The target is the starvation-inducible DNA-binding protein from Actinomycetota.

Target sequence: MGTRSTALDEAVRSEVGHLLEGVAVDLIALSLNLKQAHWHVQGPTFKQVHEQLDEVLADVRTYSDDAAERAITLEVSIDGRPAAVAKSSVADFRTGWLDAQEAVALVADELGAVAARAREALPTLEEKDPISHDLVVQIVSGLEKHLWMLRAQTR

Starting minibinder sequence: GLEELLREKDEFIADFERRYKKVQEFAKDYFENNDPALLIGDDEDSRYAKLDARDFEKAFGRLERAKADFFADFDARLAALQ

In silico complex, binder last:
Amino acid sequence: MGTRSTALDEAVRSEVGHLLEGVAVDLIALSLNLKQAHWHVQGPTFKQVHEQLDEVLADVRTYSDDAAERAITLEVSIDGRPAAVAKSSVADFRTGWLDAQEAVALVADELGAVAARAREALPTLEEKDPISHDLVVQIVSGLEKHLWMLRAQTR
Amino acid sequence: GLEELLREKDEFIADFERRYKKVQEFAKDYFENNDPALLIGDDEDSRYAKLDARDFEKAFGRLERAKADFFADFDARLAALQ
């Protein structure tokens, strides 16, 4: 309304912020599943996979925070509480012990699904907010790099 | 092979330059439409201007890091082909 410093009008900020909320919530859900897998992995490649999943998790947590904070800067409130995260489109991760190669395959599939959903936001973000577009492009790129590295282990 | 790697480089550069230009133009339009004194004030409008400036800096930082990472990988793959 007044001399507010954002370059985007309120309707555009709301649209972009809700896209970012979706990305952030998916990434929070993914981070919980990554830790679940990290705790339960077993097998001959245990140490490698155990440590790799934490590396993926660290990046995923950074990505979720970046998406959420951009939404906040746009003056869009987001809901990252457990109830909202439970409603995300991220599939429930299985419980129980995981063979390391099975854990790698399941995590790779979830990374791919989250990356694909984030990619769906890109055309709108490119048109309306180049800052958010660049952010989500780099989130997708990071997720797909981790996906590729994980899938190389399941050949 | 080498031909595919060089194609990947060309694609990366084109995409990088397009995204960098968009961020530059968005930031330029932003500061042309706002009083630069907002970046040194301490009222509510100045606080949001500083948050926006931070996000511009983070976007440029991400782009520069992506470029550095790409060329580190590109150089290693090129050396492996030779």
């Amino acid at each position: 309304m007044g001399t507010r410093s954002t370059a985007l009008d309120e309707a555009v900020r709301s649209e972009v912020g809700h896209l970012l909320e979706g990305v952030a919530v998916d990434l929070i859900a993914l981070s919980l599943n990554l830790k679940q897998a990290h705790w339960h992995v077993q097998g001959p490649t245990f140490k490698q996979v155990h440590e790799q999943l934490d590396e993926v998790l660290a990046d995923v947590r950074t990505y979720s925070d970046d998406a959420a904070e951009r939404a906040i800067t746009l003056e869009v409130s987001i809901d990252g509480r457990p109830a909202a995260v439970a409603k995300s489109s991220v599939a429930d991760f299985r419980t129980g012990w995981l063979d390391a190669q099975e854990a790698v395959a399941l995590v790779a599939d979830e990374l791919g699904a989250v990356a694909a959903r984030a990619r769906e936001a890109l055309p709108t973000l490119e048109e309306k907010d180049p800052i958010s577009h660049d952010l989500v492009v780099q989130i997708v790129s990071g997720l797909e790099k981790h996906l590729w590295m994980l899938r190389a282990q399941t050949r | 092979g080498l031909e595919e790697l060089l194609r990947e480089k060309d694609e990366f550069i084109a995409d990088f330059e397009r995204r960098y230009k968009k961020v530059q133009e968005f930031a330029k339009d932003y500061f042309e439409n706002n009083d630069p004194a907002l970046l040194i004030g301490d009222d509510e409008d100045s606080r949001y201007a500083k948050l926006d400036a931070r996000d511009f800096e983070k976007a440029f930082g991400r782009l520069e890091r992506a470029k550095a990472d790409f060329f580190a990988d590109f150089d290693a793959r090129l050396a492996a082909l030779q």

All structures and mutational effects described here are computed predictions, not experimental measurements.

## Mutant Y30H

The predicted verdict on Y30H, in helix 1 of the binder, is weaker binding. Y30 rests against target T6, whereas the histidine mutant cannot be placed on the target with confidence. The smaller, more polar ring may pack less well there, and the starting design is retained.

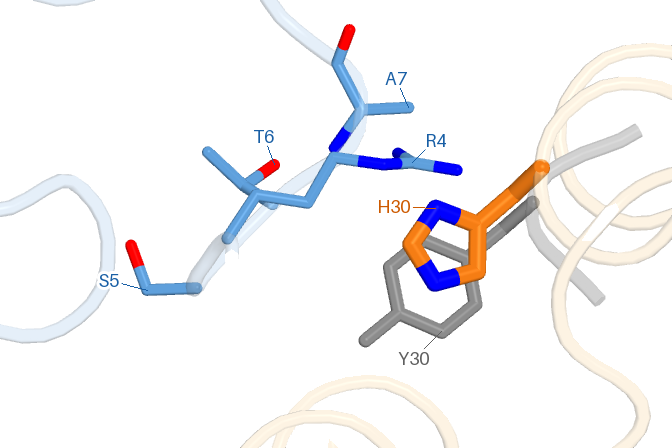
Y30H is shown with target R4, S5, T6 and A7, with the old side chain in gray, the new one in orange and target residues in blue. Here and below, any dashes link polar atoms that lie close in one sampled model; the text counts only contacts that most of the models share.

## Mutant F56I

The F56I variant is predicted to gain a great deal of affinity. In helix 3, F56 lies against target I131, which the isoleucine only grazes, while binder L51 gains a contact with target T73. A smaller hydrophobic side chain may let the helix settle more favorably along the target. F56I is carried forward.

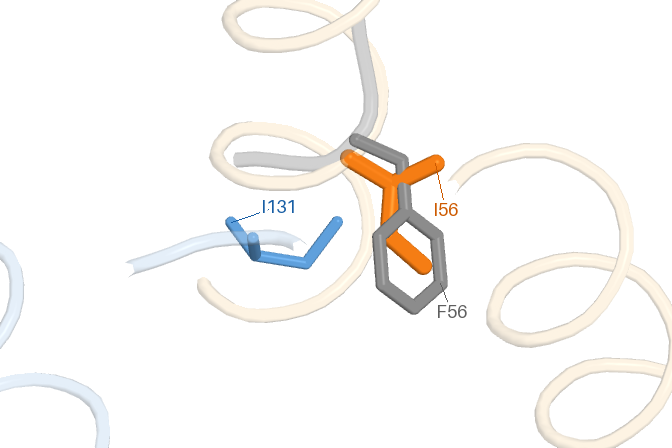
F56I is shown beside target I131.

## Mutant R62Q

Incorporating R62Q is expected to reduce affinity. R62, in helix 3, forms a salt bridge with target D134 and lies against target L135 and Q138. Glutamine retains only the Q138 contact, and binder R19 loses touch with target H133. The shorter, neutral side chain probably cannot replace arginine's combination of packing and polar bonding, and R62 stays.

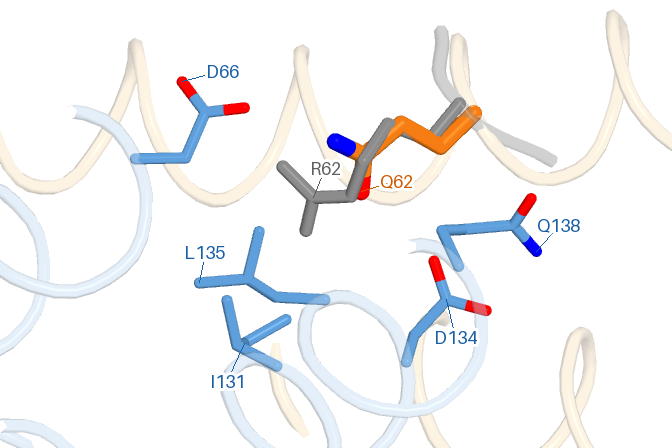
R62Q is shown with target D134, L135 and Q138.

## Mutant R62K

The model suggests that R62K leaves affinity far lower than that of the best design so far. No reliable bound arrangement emerges, although lysine preserves the positive charge facing target D134. Charge alone therefore seems insufficient, and arginine's flat, hydrogen-bonding guanidinium group may matter. The contacts do not explain why lysine fares worse than glutamine.

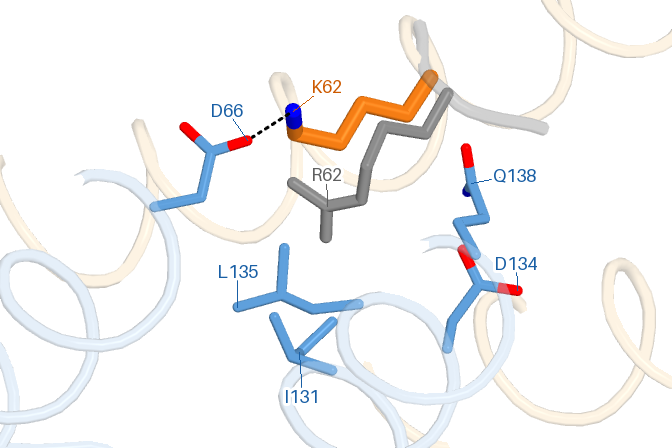
R62K is shown with target D66, I131, D134, L135 and Q138.

## Mutant D52E

Computed binding strength for D52E is higher than for the best design so far. This helix 3 residue switches its salt bridge from R4, in a target loop, to R70, in a target helix. Binder K22 and I56 gain packing against target E126 and I131, respectively, while binder N34 loses its contacts with target S5 and binder D45 its packing against R4. Glutamate's extra methylene plausibly brings a more firmly held partner within reach. D52E is kept alongside F56I.

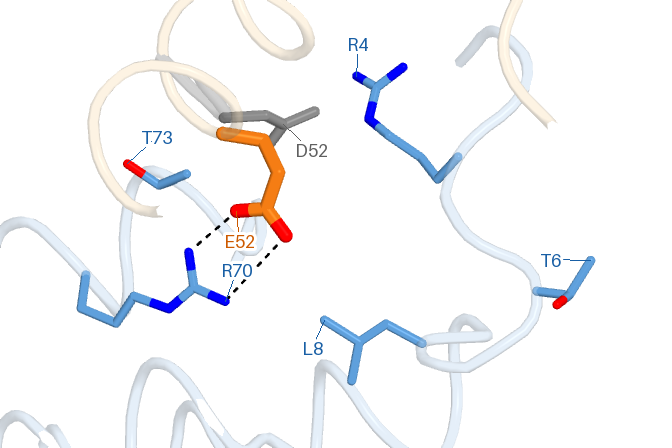
D52E is shown with target R4, T6, R70 and T73.

## Mutant N34Y

With N34Y in place, the binder is predicted to hold the target about as before. N34, in a binder loop, now touches target R4 and hydrogen-bonds to its backbone, whereas tyrosine finds no lasting contact. These interactions appear to contribute little, and the mutation is not adopted.

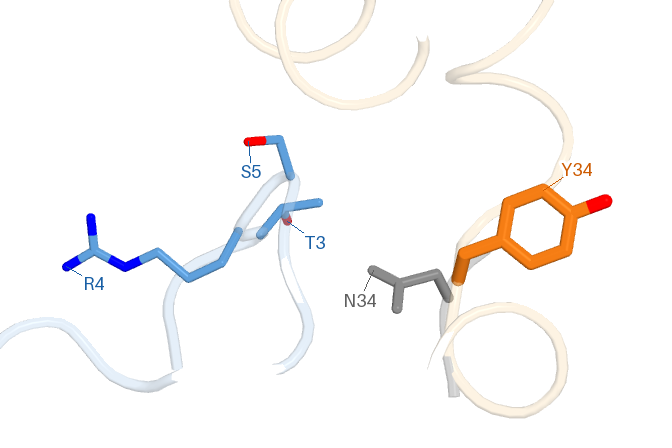
N34Y is shown near target T3, R4 and S5.

## Mutant D55L

For D55L, the computed verdict is much weaker binding. From helix 3, D55 sits against target R70 and T73, forming a salt bridge with the former and a hydrogen bond with the latter. The leucine mutant yields no dependable complex, probably because a hydrocarbon side chain can supply neither polar interaction. D55 is retained.

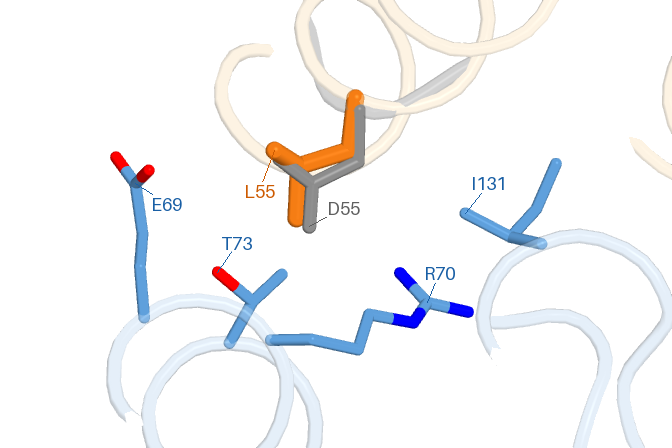
D55L is shown with target E69, R70, T73 and I131.

## Mutant D45S

The D45S variant roughly keeps its predicted affinity. D45, early in helix 3, touches target M1 and hydrogen-bonds to the backbone of target G2, while serine merely brushes target S5. Binder E52 gains packing against target T6, and binder K22 loses its packing against target E126. The hold on the target's extreme N-terminus seems dispensable, but the mutation offers no advantage and is set aside.

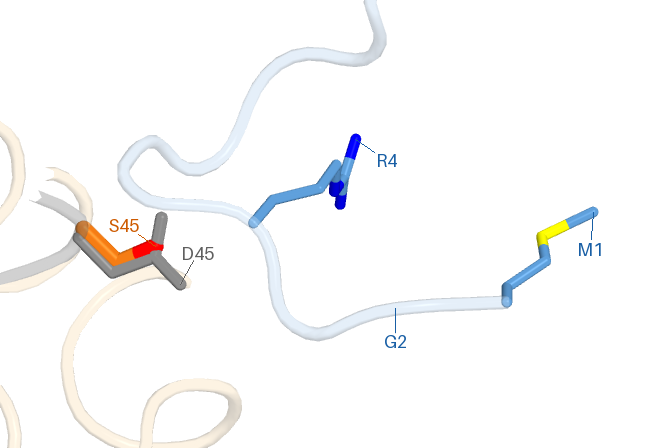
D45S is shown near target M1, G2 and R4.

## Mutant L51N

Introducing L51N is predicted to lower affinity. Both side chains reach target T73 from helix 3, and in the mutant binder R54 even gains a hydrogen bond to that threonine, so the contacts alone do not account for the decline. Leucine may suit the threonine's methyl group better than an amide that is costly to remove from water. L51 stays.

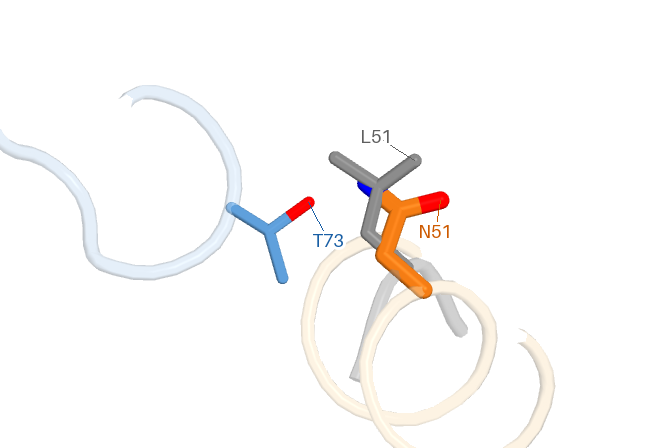
L51N is shown beside target T73.

## Mutant Y48F

According to the model, Y48F leaves affinity about where it was. Y48, in helix 3, lies against target R4, T73 and E75, and phenylalanine preserves the contacts with T73 and E75. The hydroxyl group and the R4 contact thus appear unnecessary. The best design so far keeps its tyrosine.

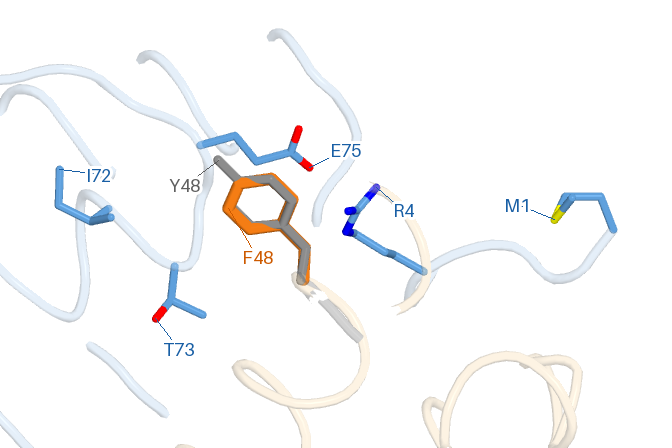
Y48F is shown with target R4, I72, T73 and E75.

## Mutant R62P

Modelled binding for R62P is weaker than for the best design so far. Proline still touches target Q138, but gives up the salt bridge to target D134, the packing against L135 and the hydrogen bonds to Q138 and the I131 backbone. These losses are the likely cause, although proline, lacking a backbone amide hydrogen, may also strain helix 3.

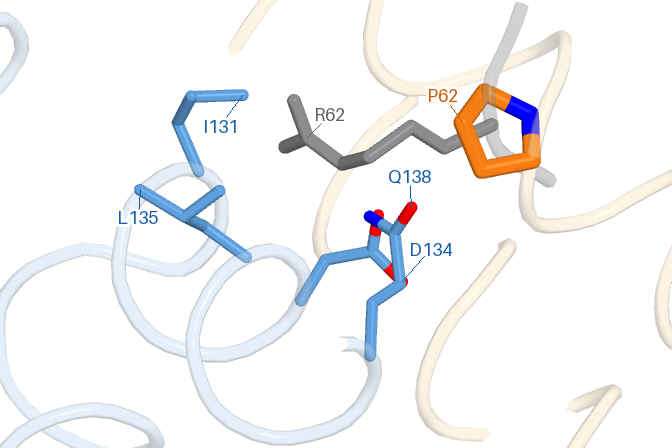
R62P is shown with target I131, D134, L135 and Q138.

## Mutant E44L

Once E44L is introduced, the binder is expected to bind much as before. E44, near the start of helix 3, contacts only target M1, and leucine has no persistent partner. Chain ends are often mobile, which may explain why this contact is worth so little. The mutation is not carried forward.

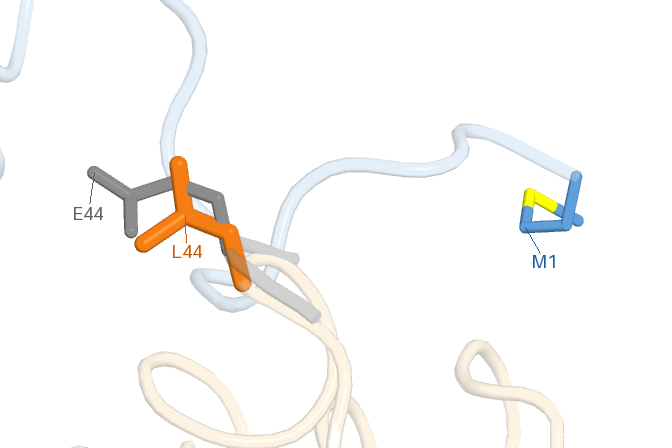
E44L is shown beside target M1.

## Mutant D45Q

The verdict for D45Q is that predicted binding holds steady. Glutamine exchanges aspartate's contacts with target M1 and G2 for glancing ones with T3 and S5. Binder E52 picks up target T6, while binder R19 parts from target H133. As with serine, the result suggests that position 45 needs no negative charge, and the design is left unchanged.

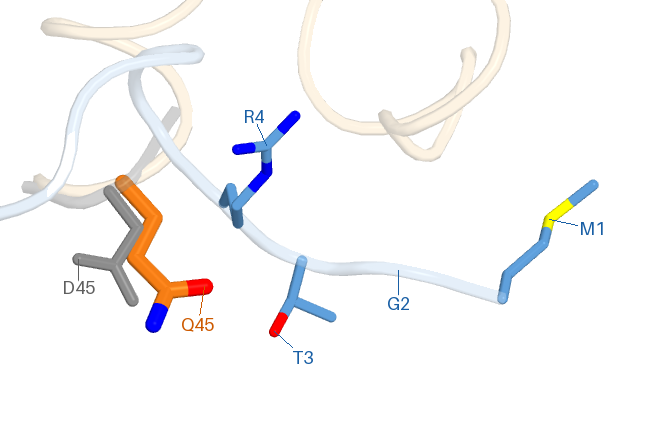
D45Q is shown near target M1, G2, T3 and R4.

## Mutant D29E

The D29E variant is computed to retain about the same affinity. D29, in helix 1, hydrogen-bonds to target T6, whereas the longer glutamate makes no stable contact, and binder K22 no longer rests against target E126. Neither lost interaction seems decisive, and D29 remains.

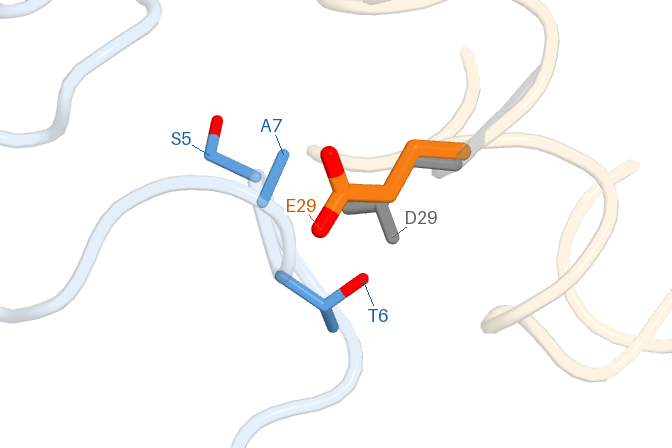
D29E is shown with target S5, T6 and A7.

## Mutant Y48E

Incorporating Y48E is predicted to cost affinity. The ring's contacts with target R4, T73 and E75 give way to one with target S5, and the new carboxylate lies close to that of E75. Since phenylalanine is tolerated, lost aromatic packing and charge repulsion are both plausible causes, though this mutant cannot separate them. Y48 is retained.

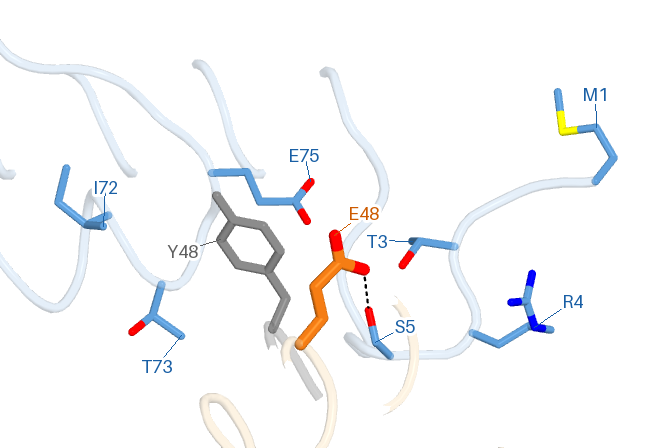
Y48E is shown with target R4, S5, T73 and E75.

## Mutant D29S

The model indicates that D29S leaves affinity essentially unchanged. Serine loses the hydrogen bond to target T6 and forms nothing durable in its place. With both a longer acidic residue and a small neutral one tolerated, position 29 appears peripheral. The mutation is not kept.

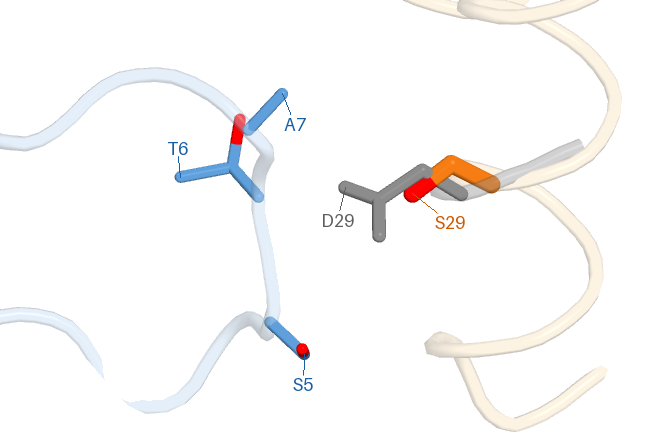
D29S is shown near target S5, T6 and A7.

## Mutant N34V

Predicted binding strength for N34V exceeds that of the best design so far. Valine gives up asparagine's packing and backbone hydrogen bond at target R4 and only skims target T3, so the contacts do not explain the gain. Tyrosine loses the same interactions without benefit, which hints at something particular to valine, perhaps the effect of its branched side chain on the binder loop. N34V joins F56I and D52E.

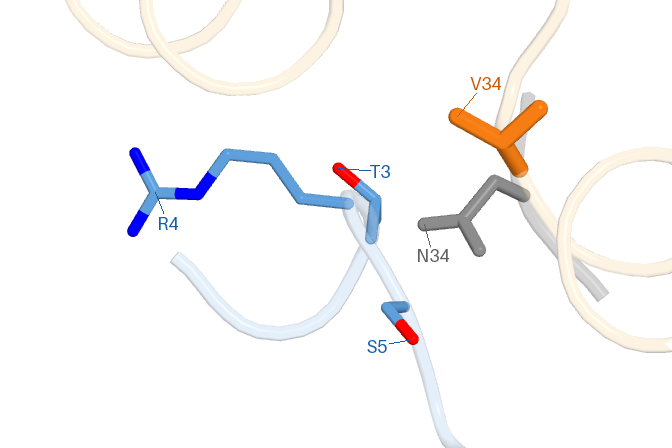
N34V is shown with target T3, R4 and S5.

## Mutant R62E

With R62E in place, the binder is expected to hold the target more loosely. Arginine's interactions with target I131, D134, L135 and Q138 are replaced by a negative charge next to D134. Binder K58 gains a salt bridge with target D66, but this apparently cannot offset the lost contacts and likely repulsion. R62 again stays.

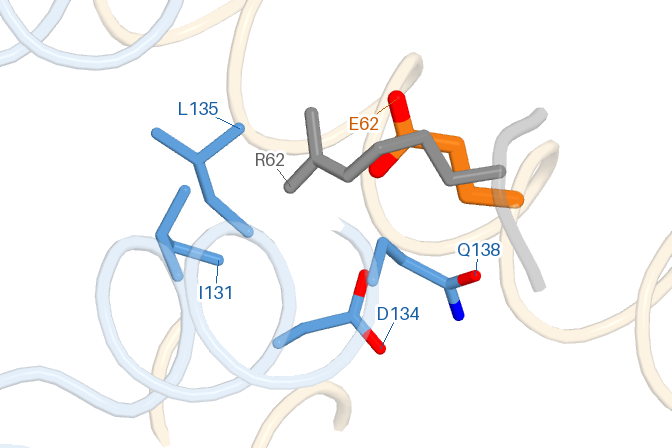
R62E is shown with target I131, D134, L135 and Q138.

## Mutant A59L

The modelled verdict on A59L is a large loss of binding. A59, in helix 3, sits against target I131, and the leucine mutant has no well-defined position on the target. The likely reason is steric, since a space that fits a methyl group may not accept leucine without forcing the surfaces apart. A59 is retained.

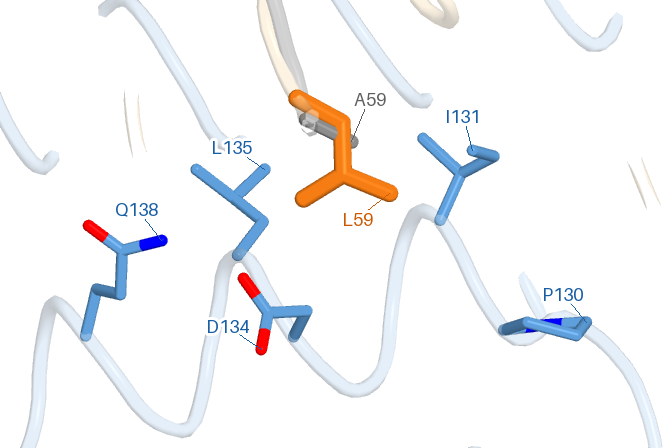
A59L is shown with target P130, I131, D134 and L135.

## The resulting design and its interface

The best design overall combines N34V, D52E and F56I. It has a confidently modelled interface and is predicted to bind far better than the starting design.

Final sequence: GLEELLREKDEFIADFERRYKKVQEFAKDYFENVDPALLIGDDEDSRYAKLEARDIEKAFGRLERAKADFFADFDARLAALQ

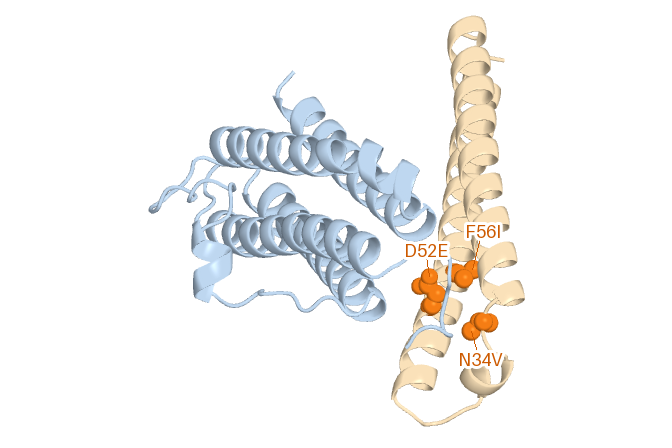
The final complex is shown with the target in pale blue, the binder in pale orange and the side chains from N34V, D52E and F56I as orange spheres.

The predictions favor a binder that surrounds target I131 with hydrophobic side chains of suitable size. Binder V23, F26, I56 and A59 all meet this residue, with isoleucine preferred to phenylalanine at 56 and alanine to leucine at 59. Charged partners flank this patch: arginine at binder position 62 engages target D134 and outperforms every replacement tried, while binder E52 and D55 pair with target R70. Binder R19 and K22 add salt bridges to target D134 and E126, respectively, although, like V23 and F26, they are untested by mutation.

Around target T73 and E75, the favored binder has leucine at 51 and an aromatic ring at 48. Near the target's N-terminus it has tyrosine rather than histidine at 30 and valine at 34, while positions 29, 44 and 45 tolerate the substitutions examined. The predictions argue against extra bulk at binder positions 56 and 59, a nonpolar replacement for D55, a polar one for L51, and acidic side chains facing target E75 or D134.